A minibinder against a LysR-type protein

The target is an HTH LysR-type domain-containing protein, and the sequence used here may represent just one domain of it.

Target sequence: MQLSVSAAQEIADALGCPAPLLDVTFDQLRTLLAVCQSGSPLQAARLLGREHSSVRKQVDTLNRIFSAICGEPLAVKQGRGQDYLFTPTGETVAGIARAMFTEWTTGILDRRRRLGSTITVATTEFTIDFVAQVWPAVAEEFTRREIDLNIVHVRSRELWAQLDAKNVDLVAGSIPAGPGPDPIPDAYEVLEWHREDLALLTNLPLHDLPVDAVDQQRLPTIPLLAPSAGLIAEFLRRWYGPDYASQLRIVAEADNIYYGLALLRSPLVRGALLATHATAQAALDGRLPGGPGLRLVRLTDDYQPPLQVLAGIFGRKGERQRYDAHHPLNLLWNALTAHVTARQ

The site combines a helix, an adjacent strand and nearby loops. A 93-residue minibinder faces it with side chains projecting from its own strands.

Starting binder sequence: SKYTTKRLFSSEPNEDNLRIGIFIARDEDTGELSAFIFRLRQDEDDGSLTPFHIYVYSPSSSRSSPLSGYELEFELDEDGRIRLHRLEEVDDD

Computed backbone of the complex, before any changes:
């Protein structure tokens, strides 16, 4: 008994943790979070499939523990049979519990991912082609080893969050790159696929737009089809500021390329669709539907350096170096690298 | 040519009921592996899938192809993902 107490104290000391804090259970913290989310011990009991009295008992236990540790309970009743009001300590502990469960889950599933046969790549609608182009080079090895490639769609603004949450192994995406700080935070590595300008894809007759390139300062004179958000909207915001829509002749909002191309095929719309040069070229080349009969006009600026699209494959810095060369992440990264190198 | 296929990717329908399906296809005669990208419209009432665009990446080339060049059978599996039952080139000897 004394040896057992001494061992328990040694563990608490090694963790730098008050021993009563180690008596808190995951189940108690789960109950606390259910009460916090619902505001009601009755609703928390329903969410957890438990009796109301069990929820109350767990909150009472947490209140006793944290009153002793912090000098304040986590949650107090507002009155007879009423909902709980969380104290500032209670809000702090709930936040810590959420972070702890996220880290616990992420770490365990990351270990399963390192042992399992799945590689997840986040792509945008257009960067999926990067993966498709190299897939034949790895397909036999992945098939033989029963390695699954999982692709998820993300928006360009979600690139870093997907990597940070460890929901994906790689992101194929595009970011604006131009004057100012390095667009790639130190936490990430990039395999640059290409840099490119934006372009216009237009059904305007040649006499209305008799050039194959325009400067972005000319955009107010051109009827535009443009998205309201995403990469293209960020270029417009950087060129014209947050009020760019009032400075441009936006004749149609096109938040996806297929709708924009369909509008340009309509007899009712004459204009120019803003796209990346690669996307516009893909439409003309038949890699995307709807392009025949349209004209590509390059779009430039006079920034130093110019504002361009950096298209690439992004990963968490240092992660793939922890694996050997036969790990599926390294097989895919090396195939992507070889493809980029071969076309230079 | 007849192909053995494996689903690489199946998108959910977007706001216009458009989807992307990507399949690895092995030519049963030559053994060559290709990646087929299909773009499809999903009927909002009965969920049926109508392809409207095919693009093919192979080790030696990449190309768009007319829909009439293929015999295709699509459906949704029990998880709502695109399933490709049949992929065959129409013979034009």
């Amino acid at each position: 008994m004394q040896l057992s107490v001494s061992a328990a104290q040694e563990i608490a000391d090694a963790l730098g943790c008050p021993a009563p804090l180690l008596d808190v259970t995951f189940d108690q913290l789960r109950t606390l979070l259910a009460v916090c989310q619902s505001g009601s011990p009755l609703q928390a009991a329903r969410l957890l499939g438990r009796e109301h009295s069990s929820v109350r008992k767990q909150v009472d236990t947490l209140n006793r523990i944290f009153s002793a540790i912090c000098g304040e309970p986590l949650a107090v009743k507002q009155g007879r049979g009423q909902d709980y009001l969380f104290t500032p300590t209670g809000e702090t502990v709930a936040g810590i519990a959420r972070a702890m469960f996220t880290e616990w889950t992420t770490g365990i599933l990351d270990r399963r991912r390192r042992l399992g046969s799945t590689i997840t790549v986040a792509t945008t609608e257009f960067t999926i082609d990067f993966v498709a182009q190299v897939w034949p080079a790895v397909a036999e090895e992945f098939t033989r080893r029963e390695i699954d490639l999982n692709i998820v769609h993300v928006r360009s603004r979600e690139l870093w969050a997907q990597l940070d949450a460890k929901n994906v192994d790689l992101v194929a995406g595009s970011i604006p790159a131009g004057p100012g700080p390095d667009p790639i935070p130190d936490a990430y590595e990039v395999l640059e696929w290409h840099r490119e300008d934006l372009a216009l894809l237009t059904n305007l007759p040649l006499h209305d737009l008799p050039v194959d390139a325009v400067d972005q300062q000319r955009l107010p004179t051109i009827p535009l089809l443009a998205p309201s958000a995403g990469l293209i909207a960020e270029f417009l915001r950087r060129w014209y500021g947050p009020d760019y829509a009032s400075q441009l002749r936006i004749v149609a909002e096109a938040d996806n390329i297929y709708y924009g191309l369909a509008l340009l095929r309509s007899p009712l719309v004459r204009g120019a669709l803003l796209a990346t040069h690669a996307t516009a070229q893909a439409a003309l080349d038949g890699r995307l539907p709807g392009g025949p009969g349209l004209r590509l006009v390059r779009l430039t600026d006079d920034y130093q350096p110019p504002l361009q699209v950096l298209a690439g494959i992004f990963g968490r810095k240092g992660e793939r170096q922890r694996y050997d060369a036969h790990h599926p992440l390294n097989l895919l990264w090396n195939a992507l690298t070889a493809h980029v190198t071969a076309r230079q | 040519s007849k192909y053995t296929t494996k689903r690489l990717f199946s998108s959910e329908p977007n706001e216009d009921n458009l989807r992307i399906g990507i399949f690895i296809a092995r030519d049963e005669d030559t053994g060559e592996l290709s990646a087929f990208i299909f773009r499809l419209r999903q009927d909002e009432d009965d969920g049926s899938l109508t392809p409207f665009h095919i693009y093919v990446y192979s080790p030696s080339s990449s190309r768009s192809s007319p829909l009439s060049g293929y015999e295709l059978e699509f459906e949704l599996d029990e998880d709502g993902r695109i399933r490709l039952h049949r992929l065959e080139e129409v013979d034009d000897d």

On the target, the helical stretch includes I128, D129, A132 and W135, the strand supplies L149, I151 and H153, and one loop runs from G286 to P289. Structures and outcomes alike are computed rather than measured, with each mutant judged by how its predicted interface compares with that of the working design, the best so far.

Y57->L, in the binder's fourth strand, gives a poorer predicted binder. The tyrosine hydrogen-bonds to target D129 and lies against A132 and Q133. Leucine cannot make that bond, which may be why the mutant has no reliable placement on the target.

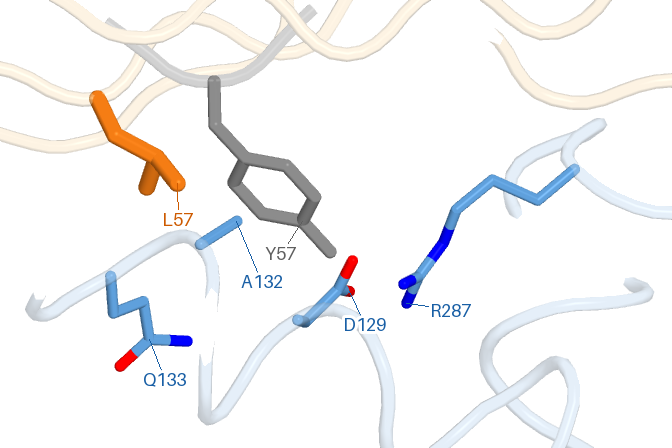
Y57->L beside target D129, A132 and Q133, with the old side chain gray, the new one orange and target residues blue. These views use one predicted model apiece and draw its polar contacts as dashes; the text counts only contacts that most of the models share.

With F9->R + R39->G, the modelled interface deteriorates. Binder F9 rests on target I128, I151 and H153, while binder R39 hydrogen-bonds to target Y258 and touches P289. One mutation puts charge on a largely nonpolar patch and the other removes a side chain, but the resulting pose is uncertain and their effects cannot be separated.

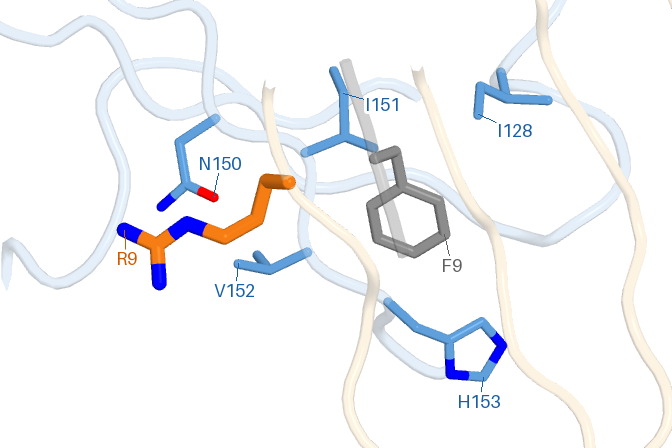
F9->R with target I128, I151 and H153.

Y55->S is predicted to bind far better and becomes the working design. This fourth-strand tyrosine leans on target G286 and R287, whereas serine makes no lasting contact. Binder R39 now forms a salt bridge with target D129 and lies along R287, and binder L18 reaches target P289, although binder H53 and Y57 give up some contacts. The bulky ring probably obstructs a more favorable seating against the loop.

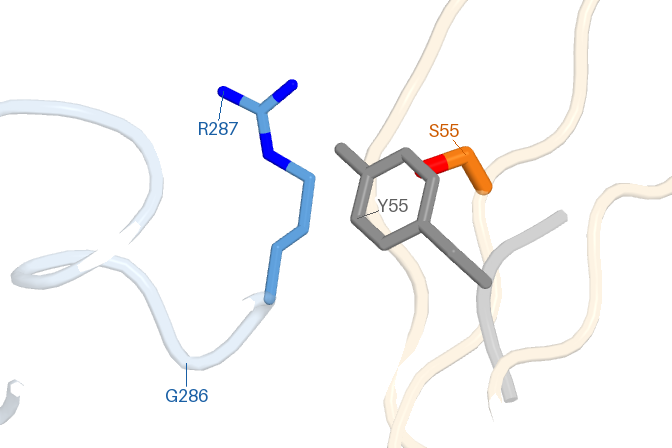
Y55->S next to target G286 and R287.

F9->K + A35->S is inferior by the score. In the first strand, lysine abandons target I128 and I151 for N150. In the third, serine keeps alanine's contacts with target A132 and P136 and adds a hydrogen bond to the A132 backbone. Lost aromatic packing plausibly outweighs that gain, though neither mutation is tested alone.

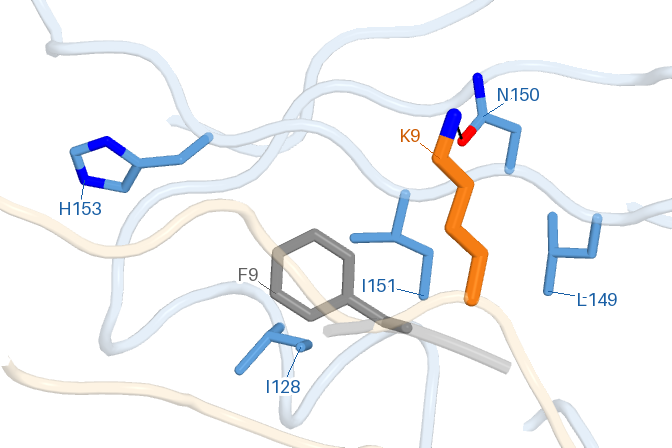
F9->K among target I128, N150 and I151.

I24->F + H53->E makes a far poorer predicted binder. In the working design, binder I24 touches target W135 and binder H53 touches target R287. The mutant cannot be placed with confidence, so contacts do not reveal whether the larger ring or the new charge is responsible.

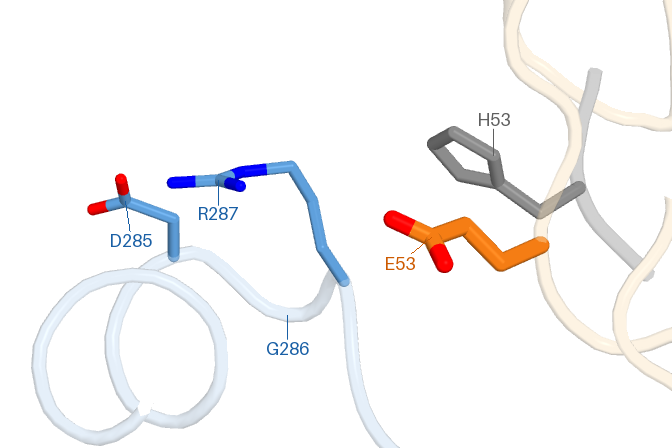
H53->E near target D285, G286 and R287.

S55->T leaves predicted binding about the same, and serine stays. Threonine only grazes target R287, consistent with a position that suits small side chains and need not supply a contact.

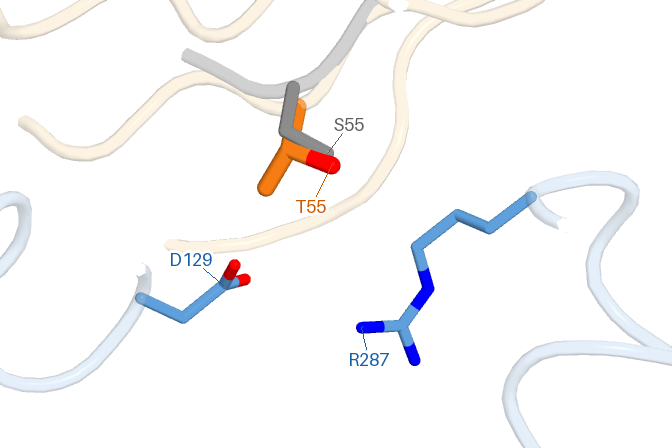
S55->T with target D129 and R287.

F9->V is predicted to bind worse. Valine keeps the contact with target I151 but no longer reaches I128. Hydrophobic character alone seems insufficient here: the ring is long enough to bridge the target's strand and helix.

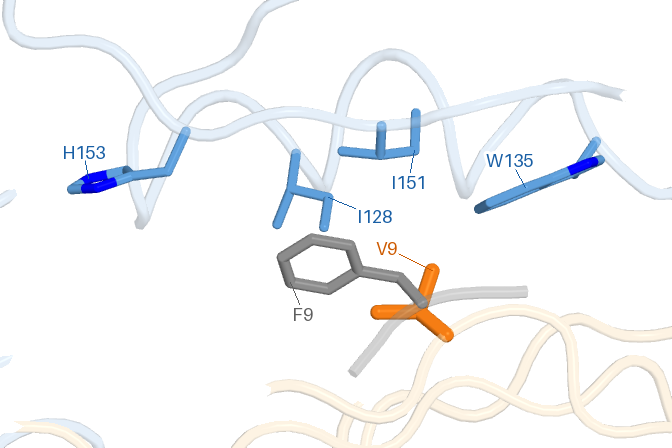
F9->V alongside target I128, W135, I151 and H153.

The modelled interface deteriorates sharply with H53->E + P59->L. Glutamate retains histidine's contact with target R287 and adds a salt bridge, while leucine, in a binder loop that had no steady contact at this position, meets target P136 and A137. However, binder L18 loses target P289 and binder R39 loses target R287, both contacts that arrived with Y55->S. These losses may matter more than the gains. Both mutants containing H53->E fare much worse, which casts suspicion on it without isolating it.

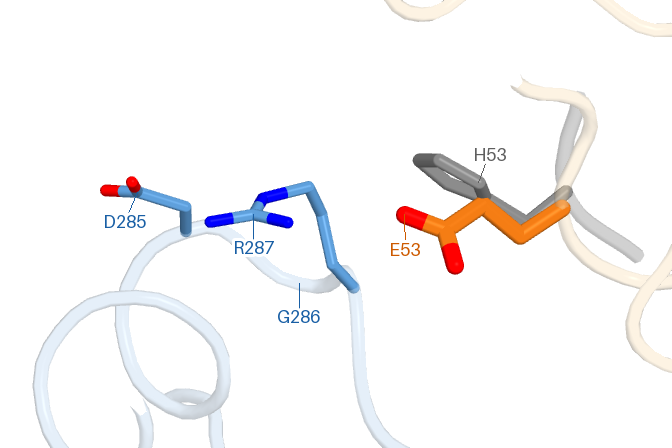
H53->E and target residues D285, G286 and R287.

L33->G, in the third strand, yields a poorer predicted binder. Leucine lies against target E140, whereas glycine merely brushes P136, and the salt bridge from binder R26 to target E140 also disappears. Removing the side chain and making the strand more flexible may loosen this edge of the interface.

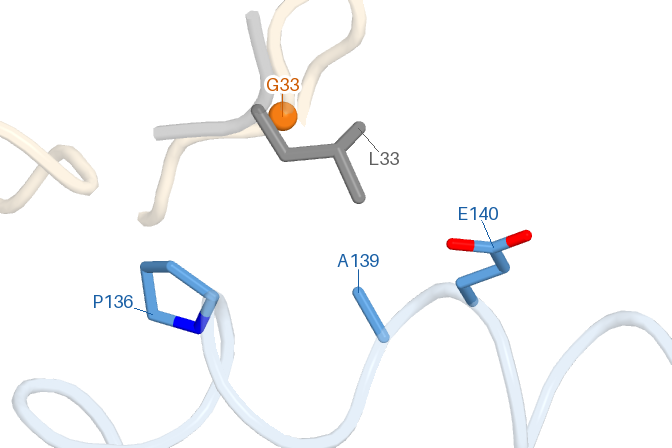
L33->G beside target P136, A139 and E140.

L8->R is inferior by the score. This first-strand leucine nestles among target W135, L149 and I151, while arginine finds no stable partner. Binder R7 gains a salt bridge with target D148, apparently too little to repay uncovering the hydrophobic patch.

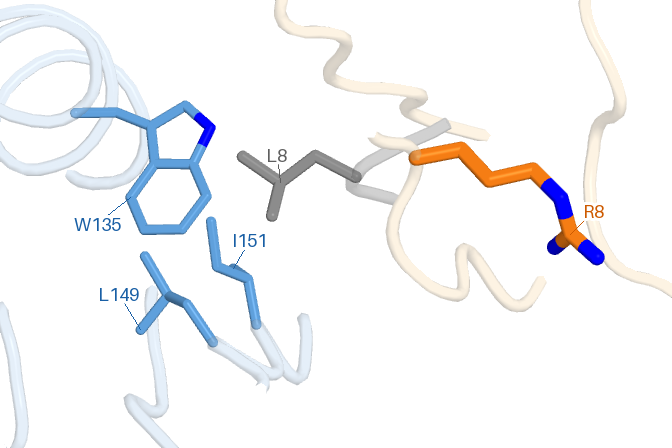
L8->R with target W135, L149 and I151.

D16->N + I24->A makes little difference to the score and is not kept. Asparagine in the binder loop touches target Y258 as aspartate does, and alanine in the second strand still meets target W135. Binder A35 also gains contact with that tryptophan, so the bulk of isoleucine appears dispensable.

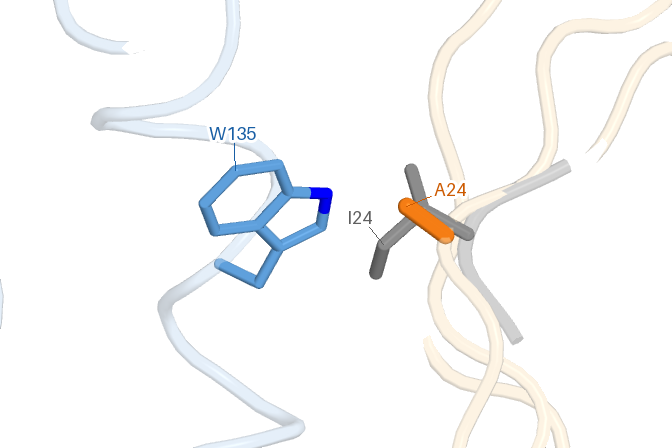
I24->A next to target W135.

E15->D + I20->G is predicted to bind far worse, and no dependable pose emerges. Binder E15, in a loop, only skims target N256, while I20, in the second strand, rests against target E125. Stripping a strand residue to glycine is the more drastic change and the likelier cause, though shortening the acid may contribute.

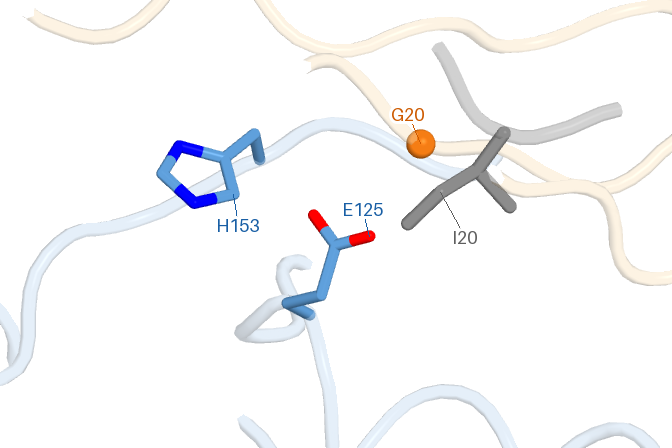
I20->G near target E125 and H153.

With I22->V + I24->E, the modelled interface improves greatly, and both second-strand mutations join S55 in the working design. Valine keeps isoleucine's contact with target I128 but lets go of A132. Glutamate still lies against target W135 and now hydrogen-bonds to it, a natural pairing because its methylenes can meet the ring while its carboxylate accepts from the indole NH. That bond is an attractive explanation, but the credit belongs to the pair.

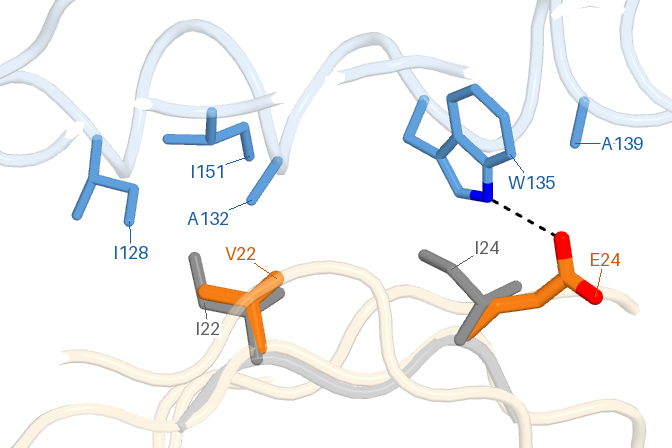
I22->V + I24->E with target I128, A132 and W135.

F9->Y + V22->M is a better predicted binder, and both mutations are carried forward. Tyrosine preserves aromatic packing on target I128 and I151, though contact with H153 lapses. Where valine touches only target I128, the long, flexible methionine also reaches V131, A132, W135 and I151. Fuller packing between helix and strand probably helps, although the tyrosine's share is unknown.

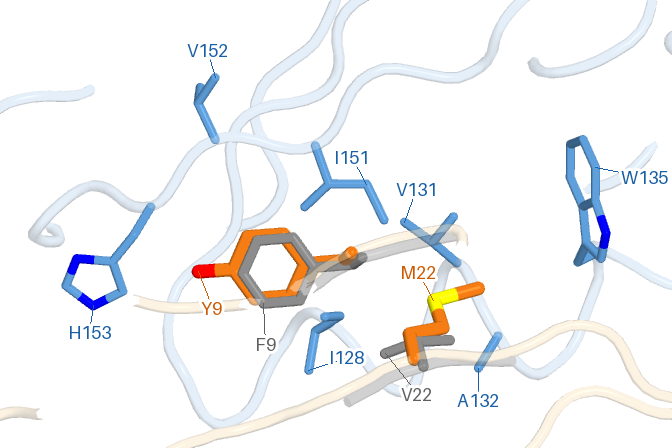
F9->Y + V22->M among target I128, V131, A132, W135 and I151.

D16->L is predicted to bind about as well as the working design, which keeps aspartate. Leucine turns a glancing contact with target Y258 into a fuller one, yet this loop position seems indifferent among the side chains tried.

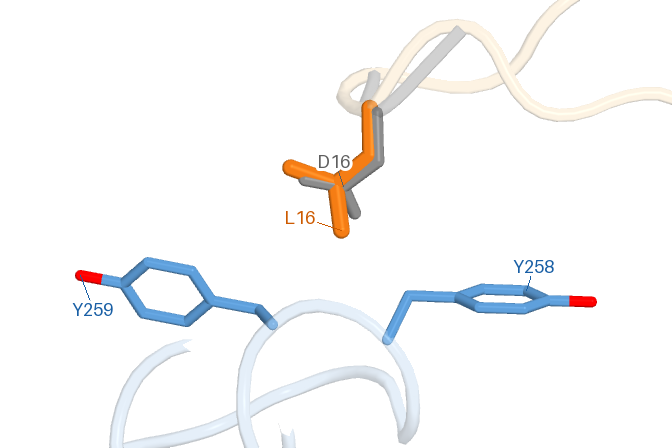
D16->L beside target Y258 and Y259.

The score is essentially unchanged by I37->V, so isoleucine remains. It sits in the third strand against target I128 and A132, while the shorter valine only brushes those residues and D129. Somewhat looser packing appears tolerable here.

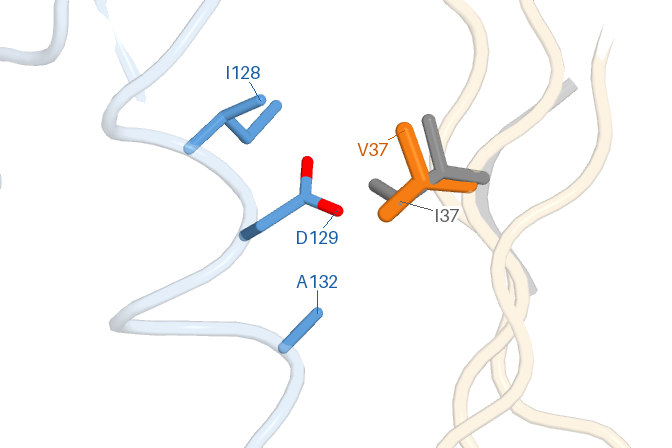
I37->V with target I128, D129 and A132.

The best design overall carries F9->Y + I22->M + I24->E + Y55->S. It is predicted to bind far better than the start, with a confidently modelled interface.

Final binder sequence: SKYTTKRLYSSEPNEDNLRIGMFEARDEDTGELSAFIFRLRQDEDDGSLTPFHISVYSPSSSRSSPLSGYELEFELDEDGRIRLHRLEEVDDD

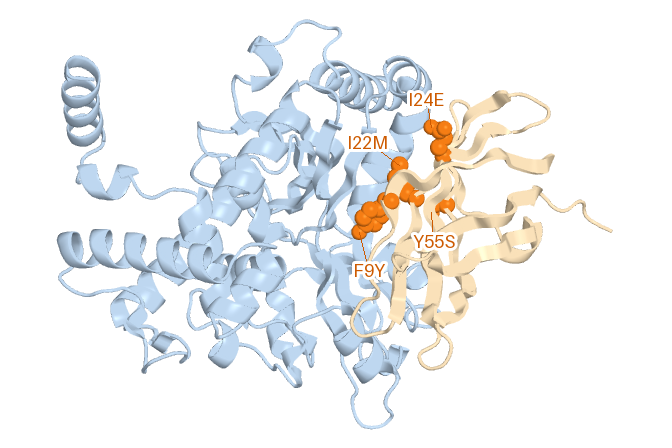
The whole final complex, with the target pale blue, the binder pale orange and side chains that differ from the start as orange spheres.

The predictions favor a binder that covers the nonpolar surface around target I128, W135 and I151, using leucine at binder position 8, an aromatic ring at 9 and a long hydrophobic side chain at 22. Binder I20, L33 and isoleucine or valine at 37 support this core. Polar partners surround it: binder E24 hydrogen-bonds to target W135, and binder Y57 and R39 both engage target D129. Binder position 55, facing the target loop, does best with a small side chain such as serine or threonine.

The predictions argue against tyrosine at binder position 55, arginine at 8, valine at 9, leucine at 57 and glycine at 33. Paired mutations also suggest, less firmly, avoiding positive charge at 9, glycine at 20 or 39, phenylalanine at 24, and glutamate at 53, even where it offers a salt bridge.